Q: The target is DprA-like DNA processing chain A from Mycobacterium virus Wildcat: MRVLISGSRNWPSFRMVQNILNDAYWRAEEAGDLPLRVRHGNAPGADTCAAAWVRMAQRADWDVYNESFPAEWQHEGCTHPKGVRNGDWYCKAAGPLRNQRMLDHPGRIDEAHFFPAEDSRGTWDMWDRAEAAGIPCFNHGAER

The starting minibinder is: MRITEDEAFAITRVLWGSGVDTREYLEERGFDLSDDDIDALENASSMSDMLVLVLEALEDYLD

In silico complex, binder last:
């Protein structure tokens, strides 16, 4: 079973992410669909909670795998619009490009679970892409 | 004293995102950690690694 996790960089609740991933794990076990594979963008917030959960679950000998897709903020040969943060440049398209890579990477995504806060433009970009790809989407955070 | 996993995550965000002294910050909040736990936290290589270390180090304080 493969689940996608996306949410706010300021997502505050590890327990909400844990509850969703625990439920996905037990459903996969009951269906004979282990391992559970957790795909995420390795951003602060919800993605950090998912990555930590996978490591804790692996230490408990659960049959889970981490699938990490960090954005490439300073990729070589960048032709996209650039911003400046803390005195250094970054690719303004890095987030959306990473979100598309998460869908383009091999392996069917069975469910997508979302943890948006009020200013979660990147989370809603991921939602729109997942929905267009026909992935069942579930919102556990703020409404759009 | 008891804390939630969400409070452990809030602690992680402070320790990762600020220049506070790890031992001082945790001891001021009533946590009594070993030197090995403090050393592991100070050497965390990512925010998710630090969160795992905080959850493990504070296990006896979790609800």
């Amino acid at each position: 079973m493969r689940v996608l996790i996306s949410g706010s960089r300021n997502w505050p609740s590890f327990r909400m992410v844990q509850n969703i991933l625990n439920d996905a794990y037990w459903r996969a076990e009951e269906a004979g669909d282990l391992p559970l594979r957790v795909r995420h963008g390795n951003a602060p917030g919800a993605d950090t909670c998912a990555a930590a959960w996978v490591r804790m679950a692996q230490r408990a000998d659960w049959d889970v795998y981490n699938e990490s897709f960090p954005a490439e903020w300073q990729h070589e040969g960048c032709t996209h619009p650039k911003g400046v943060r803390n005195g250094d440049w970054y690719c303004k398209a890095a987030g959306p490009l990473r979100n598309q890579r998460m869908l383009d990477h091999p392996g069917r995504i069975d469910e997508a679970h979302f943890f948006p806060a009020e200013d979660s433009r990147g989370t809603w970009d991921m939602w729109d892409r997942a929905e267009a790809a026909g992935i069942p989407c579930f919102n556990h955070g703020a409404e759009r | 004293m008891r804390i939630t996993e969400d409070e452990a995550f809030a602690i992680t965000r402070v320790l990762w995102g600020s220049g506070v002294d790890t031992r001082e910050y945790l001891e001021e909040r009533g946590f009594d950690l070993s030197d090995d736990d403090i050393d592991a936290l100070e050497n965390a290589s990512s925010m998710s690694d630090m969160l795992v270390l905080v959850l493990e180090a504070l296990e006896d304080y979790l609800d």

A: The structures and binding effects described here are plausible, but all are computed rather than measured.

Q: On binder helix 4, D49 forms a salt bridge with target R55, L51 touches target F14 and A52, and L55 touches target F14 and M56. What does D49S/L51R/L55A do to the strength of the complex?

A: It greatly weakens the predicted complex, leaving no reliable pose. Burying a charge, shrinking a hydrophobic side chain and removing a salt bridge could each contribute.

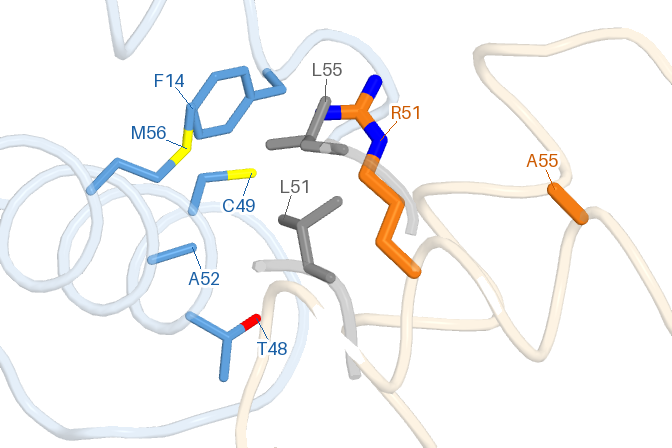
L51R/L55A near target F14, A52 and M56, with old side chains gray, new ones orange and target residues blue. Throughout, dashed lines are the polar contacts of just the one model drawn; the description keeps to bonds found in a majority of the models.

Q: F9, on binder helix 1, sits among target P12, F14, G45 and C49, while binder V52 meets target A52, R55 and M56. Is the F9H/V52Y variant a poorer binder than the running best, still the starting design?

A: Yes, it is predicted to be far poorer, and its placement is uncertain. Histidine may be too polar for that patch, or tyrosine too bulky against the target helix.

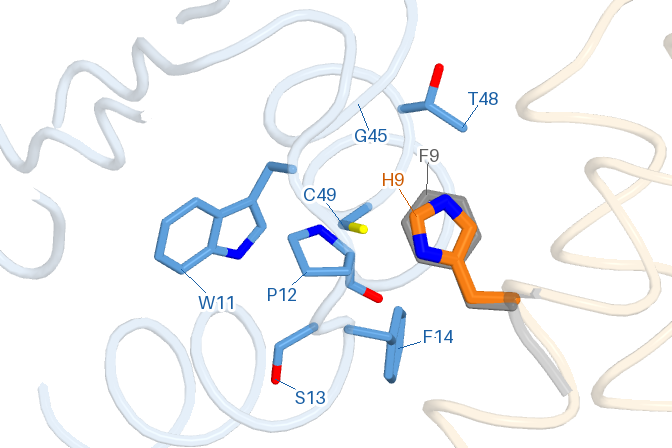
F9H beside target P12, F14, G45 and C49.

Q: Binder D6 hydrogen-bonds to target S13 and the backbone of F14 and R15. Would D6P/F9Q/D49F, which also replaces the partners of target P12 and R55, be a gain or a loss?

A: A large predicted loss, with no trustworthy pose. Proline cannot reproduce aspartate's side-chain hydrogen bonds, though losing the ring at 9 or the charge at 49 may matter as much.

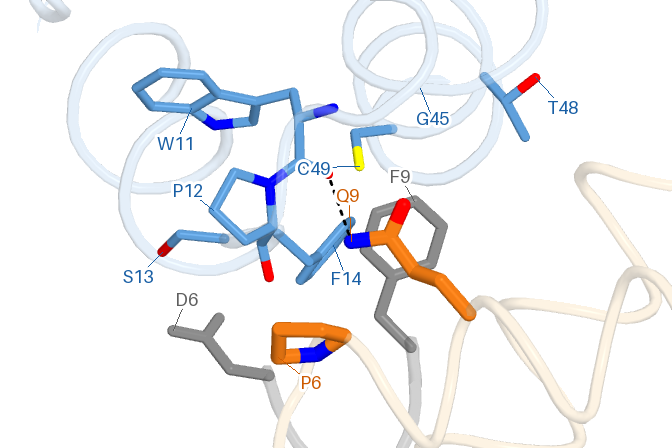
D6P/F9Q near target P12, S13 and F14.

Q: D49E/L55Q alters the binder's salt bridge to target R55 and its contact with target F14 and M56. Before I put it on the order sheet, does it hurt binding?

A: Yes, predicted binding suffers badly, and no clear arrangement emerges. Glutamate keeps the charge, so polar glutamine on a hydrophobic surface is the likelier cause, though it is not tested alone.

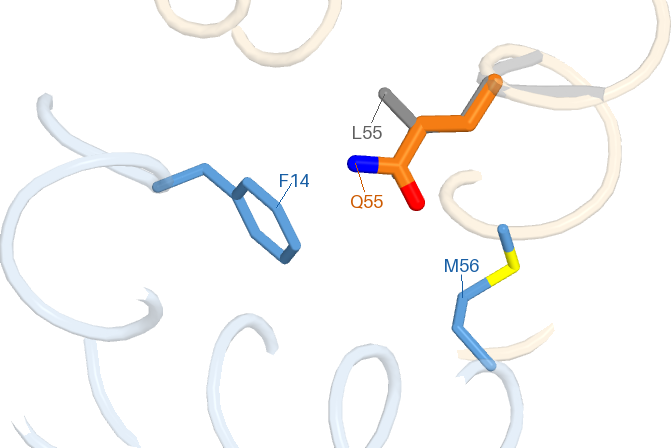
L55Q laid onto the earlier pose, beside target F14 and M56.

Q: Binder E5 rests against target F14, and binder L55 against target F14 and M56. Does E5K/L55F leave binding unchanged?

A: No, predicted binding goes up, making this the running best. K5 keeps target F14, and both it and binder D6 now pack against target R15. F55 keeps leucine's partners, perhaps covering them more fully with its ring. Either substitution could be responsible.

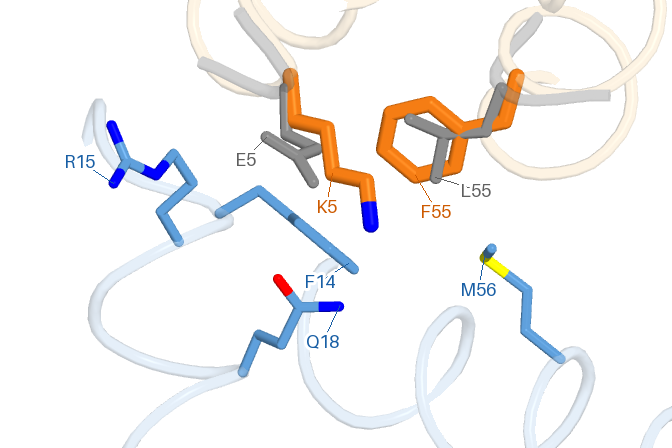
E5K/L55F with target F14, R15 and M56.

Q: Binder K5 touches target F14 and R15, and binder L51 touches target F14 and A52. If the running best acquires K5W/L51E, which direction would binding move?

A: Sharply downward, the prediction says, without a dependable pose. Burying glutamate between nonpolar residues is probably costly, and tryptophan's share is unclear.

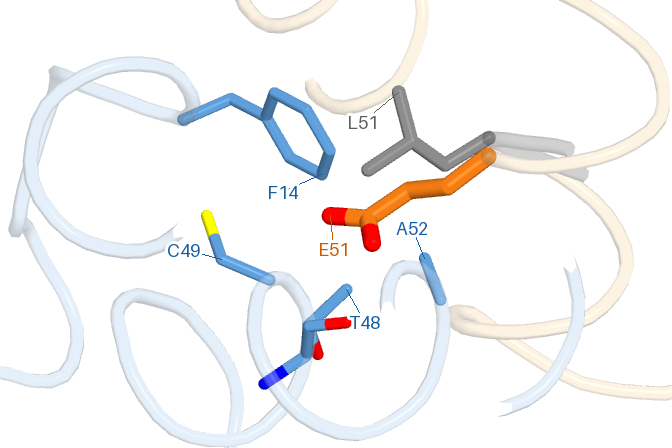
L51E overlaid on the earlier pose, near target F14 and A52.

Q: Binder F9, L51 and F55 all lie against target F14. What does F9M/L51D/F55K do to the strength of the complex?

A: It severely weakens the modelled complex, whose geometry becomes uncertain. Two charges entering this hydrophobic cluster would likely favor water over the target.

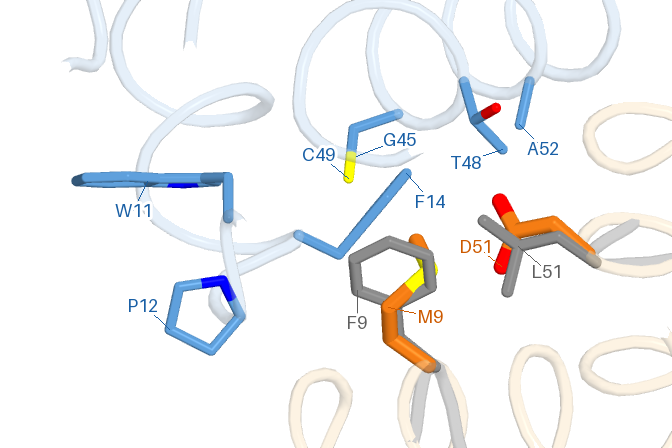
F9M/L51D on the earlier pose, with target P12, F14 and A52.

Q: Binder R13 grazes target N10, W11 and P12, while binder V52 and F55 share target M56. Is R13W/V52T/F55Y a poorer binder than the running best?

A: Yes, much poorer in prediction, with no settled placement. Threonine and tyrosine roughly preserve shape but add hydroxyls that may go unpaired, and tryptophan might crowd the target loop.

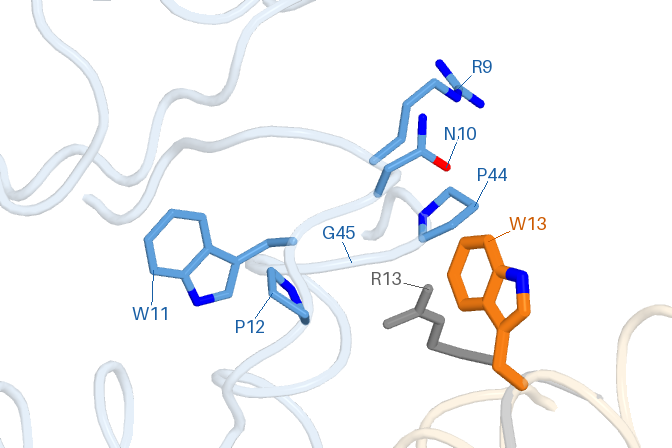
R13W superimposed on the earlier pose, near target N10, W11 and P12.

Q: Binder D6 hydrogen-bonds around target S13, and binder D49 pairs with target R55. Would D6L/D49T be a gain or a loss?

A: A heavy computed loss, and the pose is unreliable. D6 appears to cap the exposed backbone at the start of a target helix, which leucine cannot do. Threonine also gives up the charge facing target R55.

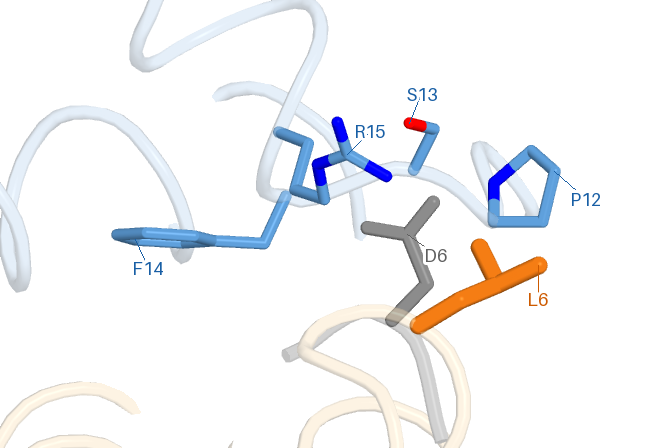
D6L on the earlier pose, beside target S13, F14 and R15.

Q: Binder V52 contacts target A52, R55 and M56, and binder F55 contacts target F14 and M56. Before I order V52D/F55W, does it hurt binding?

A: Yes, modelled binding suffers greatly. D52 keeps target R55 and forms a salt bridge with target R59, while W55 adds target A52. Despite further new contacts elsewhere, binder E56 loses target R59 and binder D6 loses target S13. The charge and larger ring may shift the binder into a worse fit.

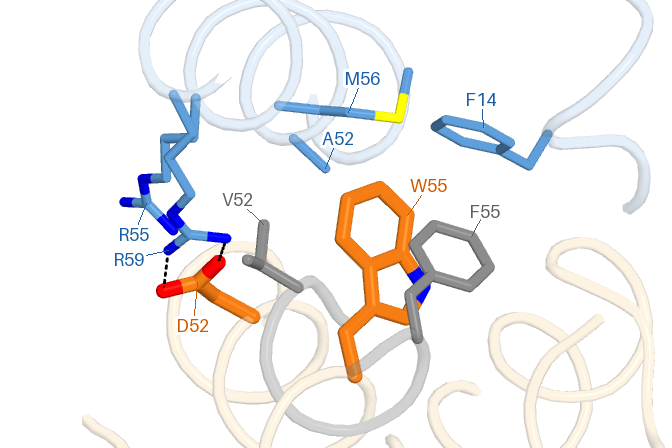
V52D/F55W among target F14, A52, R55, M56 and R59.

Q: Binder M47, on helix 4, lies against target P44 and T48, while Y25 and L41, on binder helices 2 and 3, make no lasting target contact. Does Y25E/L41I/M47Q leave binding unchanged?

A: No, predicted binding rises, and all three join the running best. Q47 retains methionine's packing and adds hydrogen bonds to target T48 and the G45 backbone. Its amide plausibly explains the gain, but E25 and I41, though still off the interface, cannot be excluded.

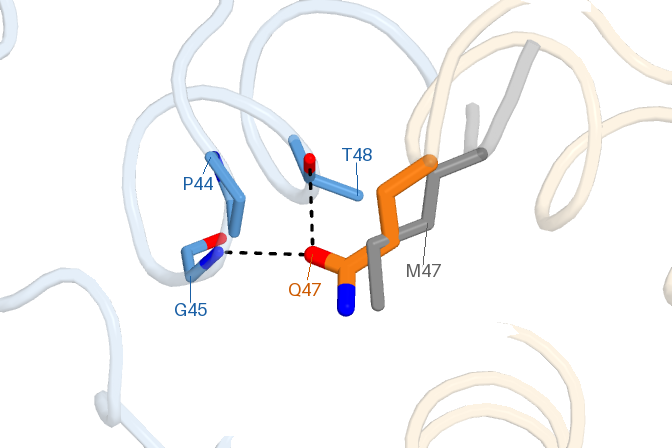
M47Q with target P44, G45 and T48.

Q: Binder S48 now hydrogen-bonds to target N42 and touches target T48, while binder R13 brushes the target loop from N10 to P12. If the running best acquires R13E/S48F, which way would binding move?

A: Steeply downward is the expectation, with no convincing pose. Phenylalanine lacks serine's hydroxyl and may not fit its space. The charge reversal could also contribute.

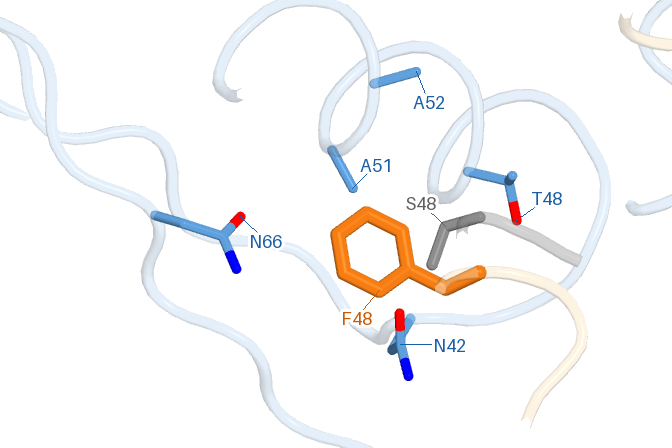
S48F near target N42, T48, A51 and A52.

Q: L53 and D60, on binder helix 4, have no consistent target partners. What does L53A/D60E do to the strength of the complex?

A: It strengthens the predicted complex, so both substitutions carry forward. Neither new residue steadily touches the target, and the contacts do not explain the gain.

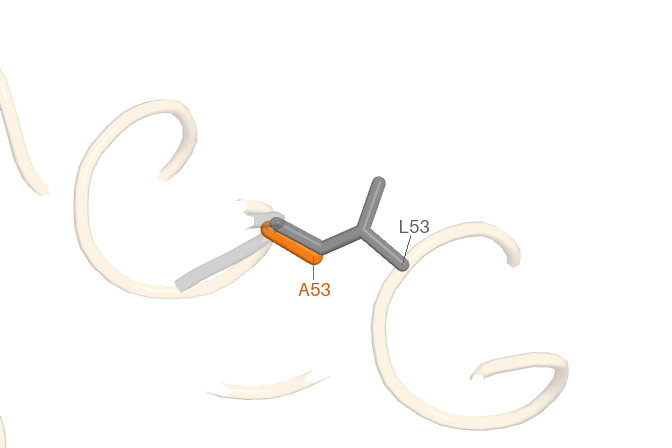
L53A, with no target residue near enough to draw.

Q: Binder Q47 hydrogen-bonds to target G45 and T48, V52 rests on target A52 and R55, and E56 pairs with target R59. Is Q47M/V52G/E56D a poorer binder than the running best?

A: Yes, far poorer by prediction. M47 packs without the hydrogen bonds, and G52 hardly reaches target R55. D56 bridges to target R55 and R59, but binder D49 loses its salt bridge and binder L51 loses target F14. Glycine may both leave a gap and loosen the helix.

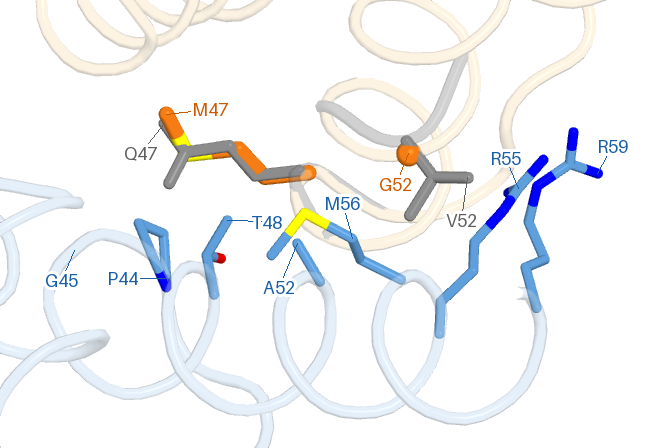
Q47M/V52G with target G45, T48, A52 and R55.

Q: Binder D49 pairs with target R55, and binder V52 touches that arginine and target A52. Before D49N/V52A goes on the order sheet, does it hurt binding?

A: Yes, expected binding falls a long way, and the binder cannot be placed reliably. These modest substitutions remove both charge and packing around target R55, which may together be too much.

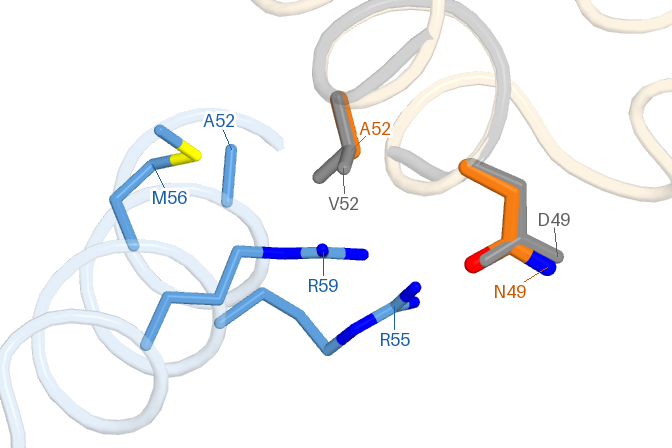
D49N/V52A laid over the earlier pose, near target A52 and R55.

Q: Binder F9 nestles among target P12, F14, G45 and C49, and binder Q47 engages target P44, G45 and T48. Does F9W/Q47P leave binding unchanged?

A: No, predicted binding drops sharply. W9 keeps its partners, adding target T48 and a hydrogen bond to the target W11 backbone. P47 retains only packing against target T48, and binder S48 loses its hydrogen bonds to target N42 and T48. Those losses probably outweigh the additions, whichever substitution causes them.

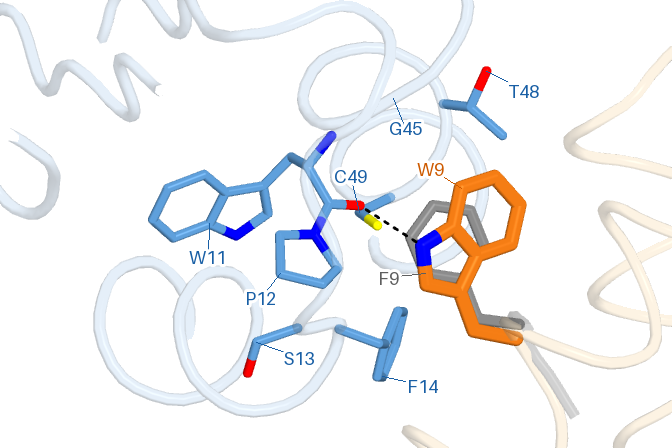
F9W among target W11, P12, F14, T48 and C49.

Q: Which design is best overall?

A: The one carrying E5K/Y25E/L41I/M47Q/L53A/L55F/D60E, which has a confidently modelled interface and is predicted to bind far better than the start: MRITKDEAFAITRVLWGSGVDTREELEERGFDLSDDDIDAIENASSQSDMLVAVFEALEEYLD

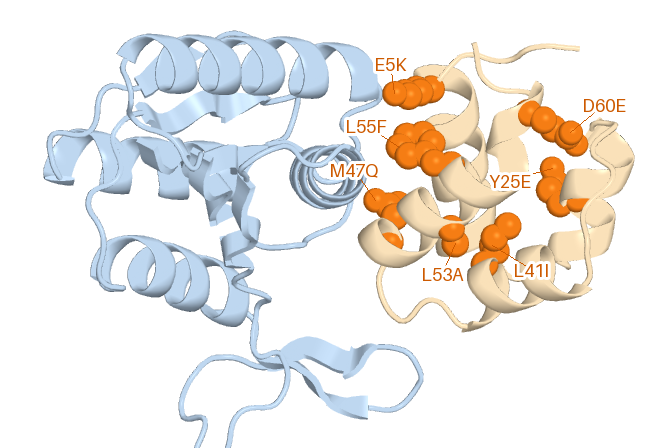
The final complex, with the target pale blue, the binder pale orange and side chains that differ from the start as orange spheres.

Q: What does this target want from a binder?

A: The predictions favor a hydrophobic center, with binder F9, L51 and F55 around target F14, and binder V52 against target A52 and R55. Binder K5 and R13 add packing on target F14 and P12, respectively.

Around that center, they favor well-matched polar side chains: aspartate at binder position 6 for the start of the target helix, glutamine at 47 for target G45 and T48, serine at 48 for target N42, and acids at 49 and 56 for target R55 and R59.

Every step combines substitutions, so individual preferences remain inferences. Still, the predictions argue against putting charged or polar groups in the center, shrinking binder V52, enlarging binder S48, or trading the surrounding hydrogen bonds and salt bridges for extra bulk.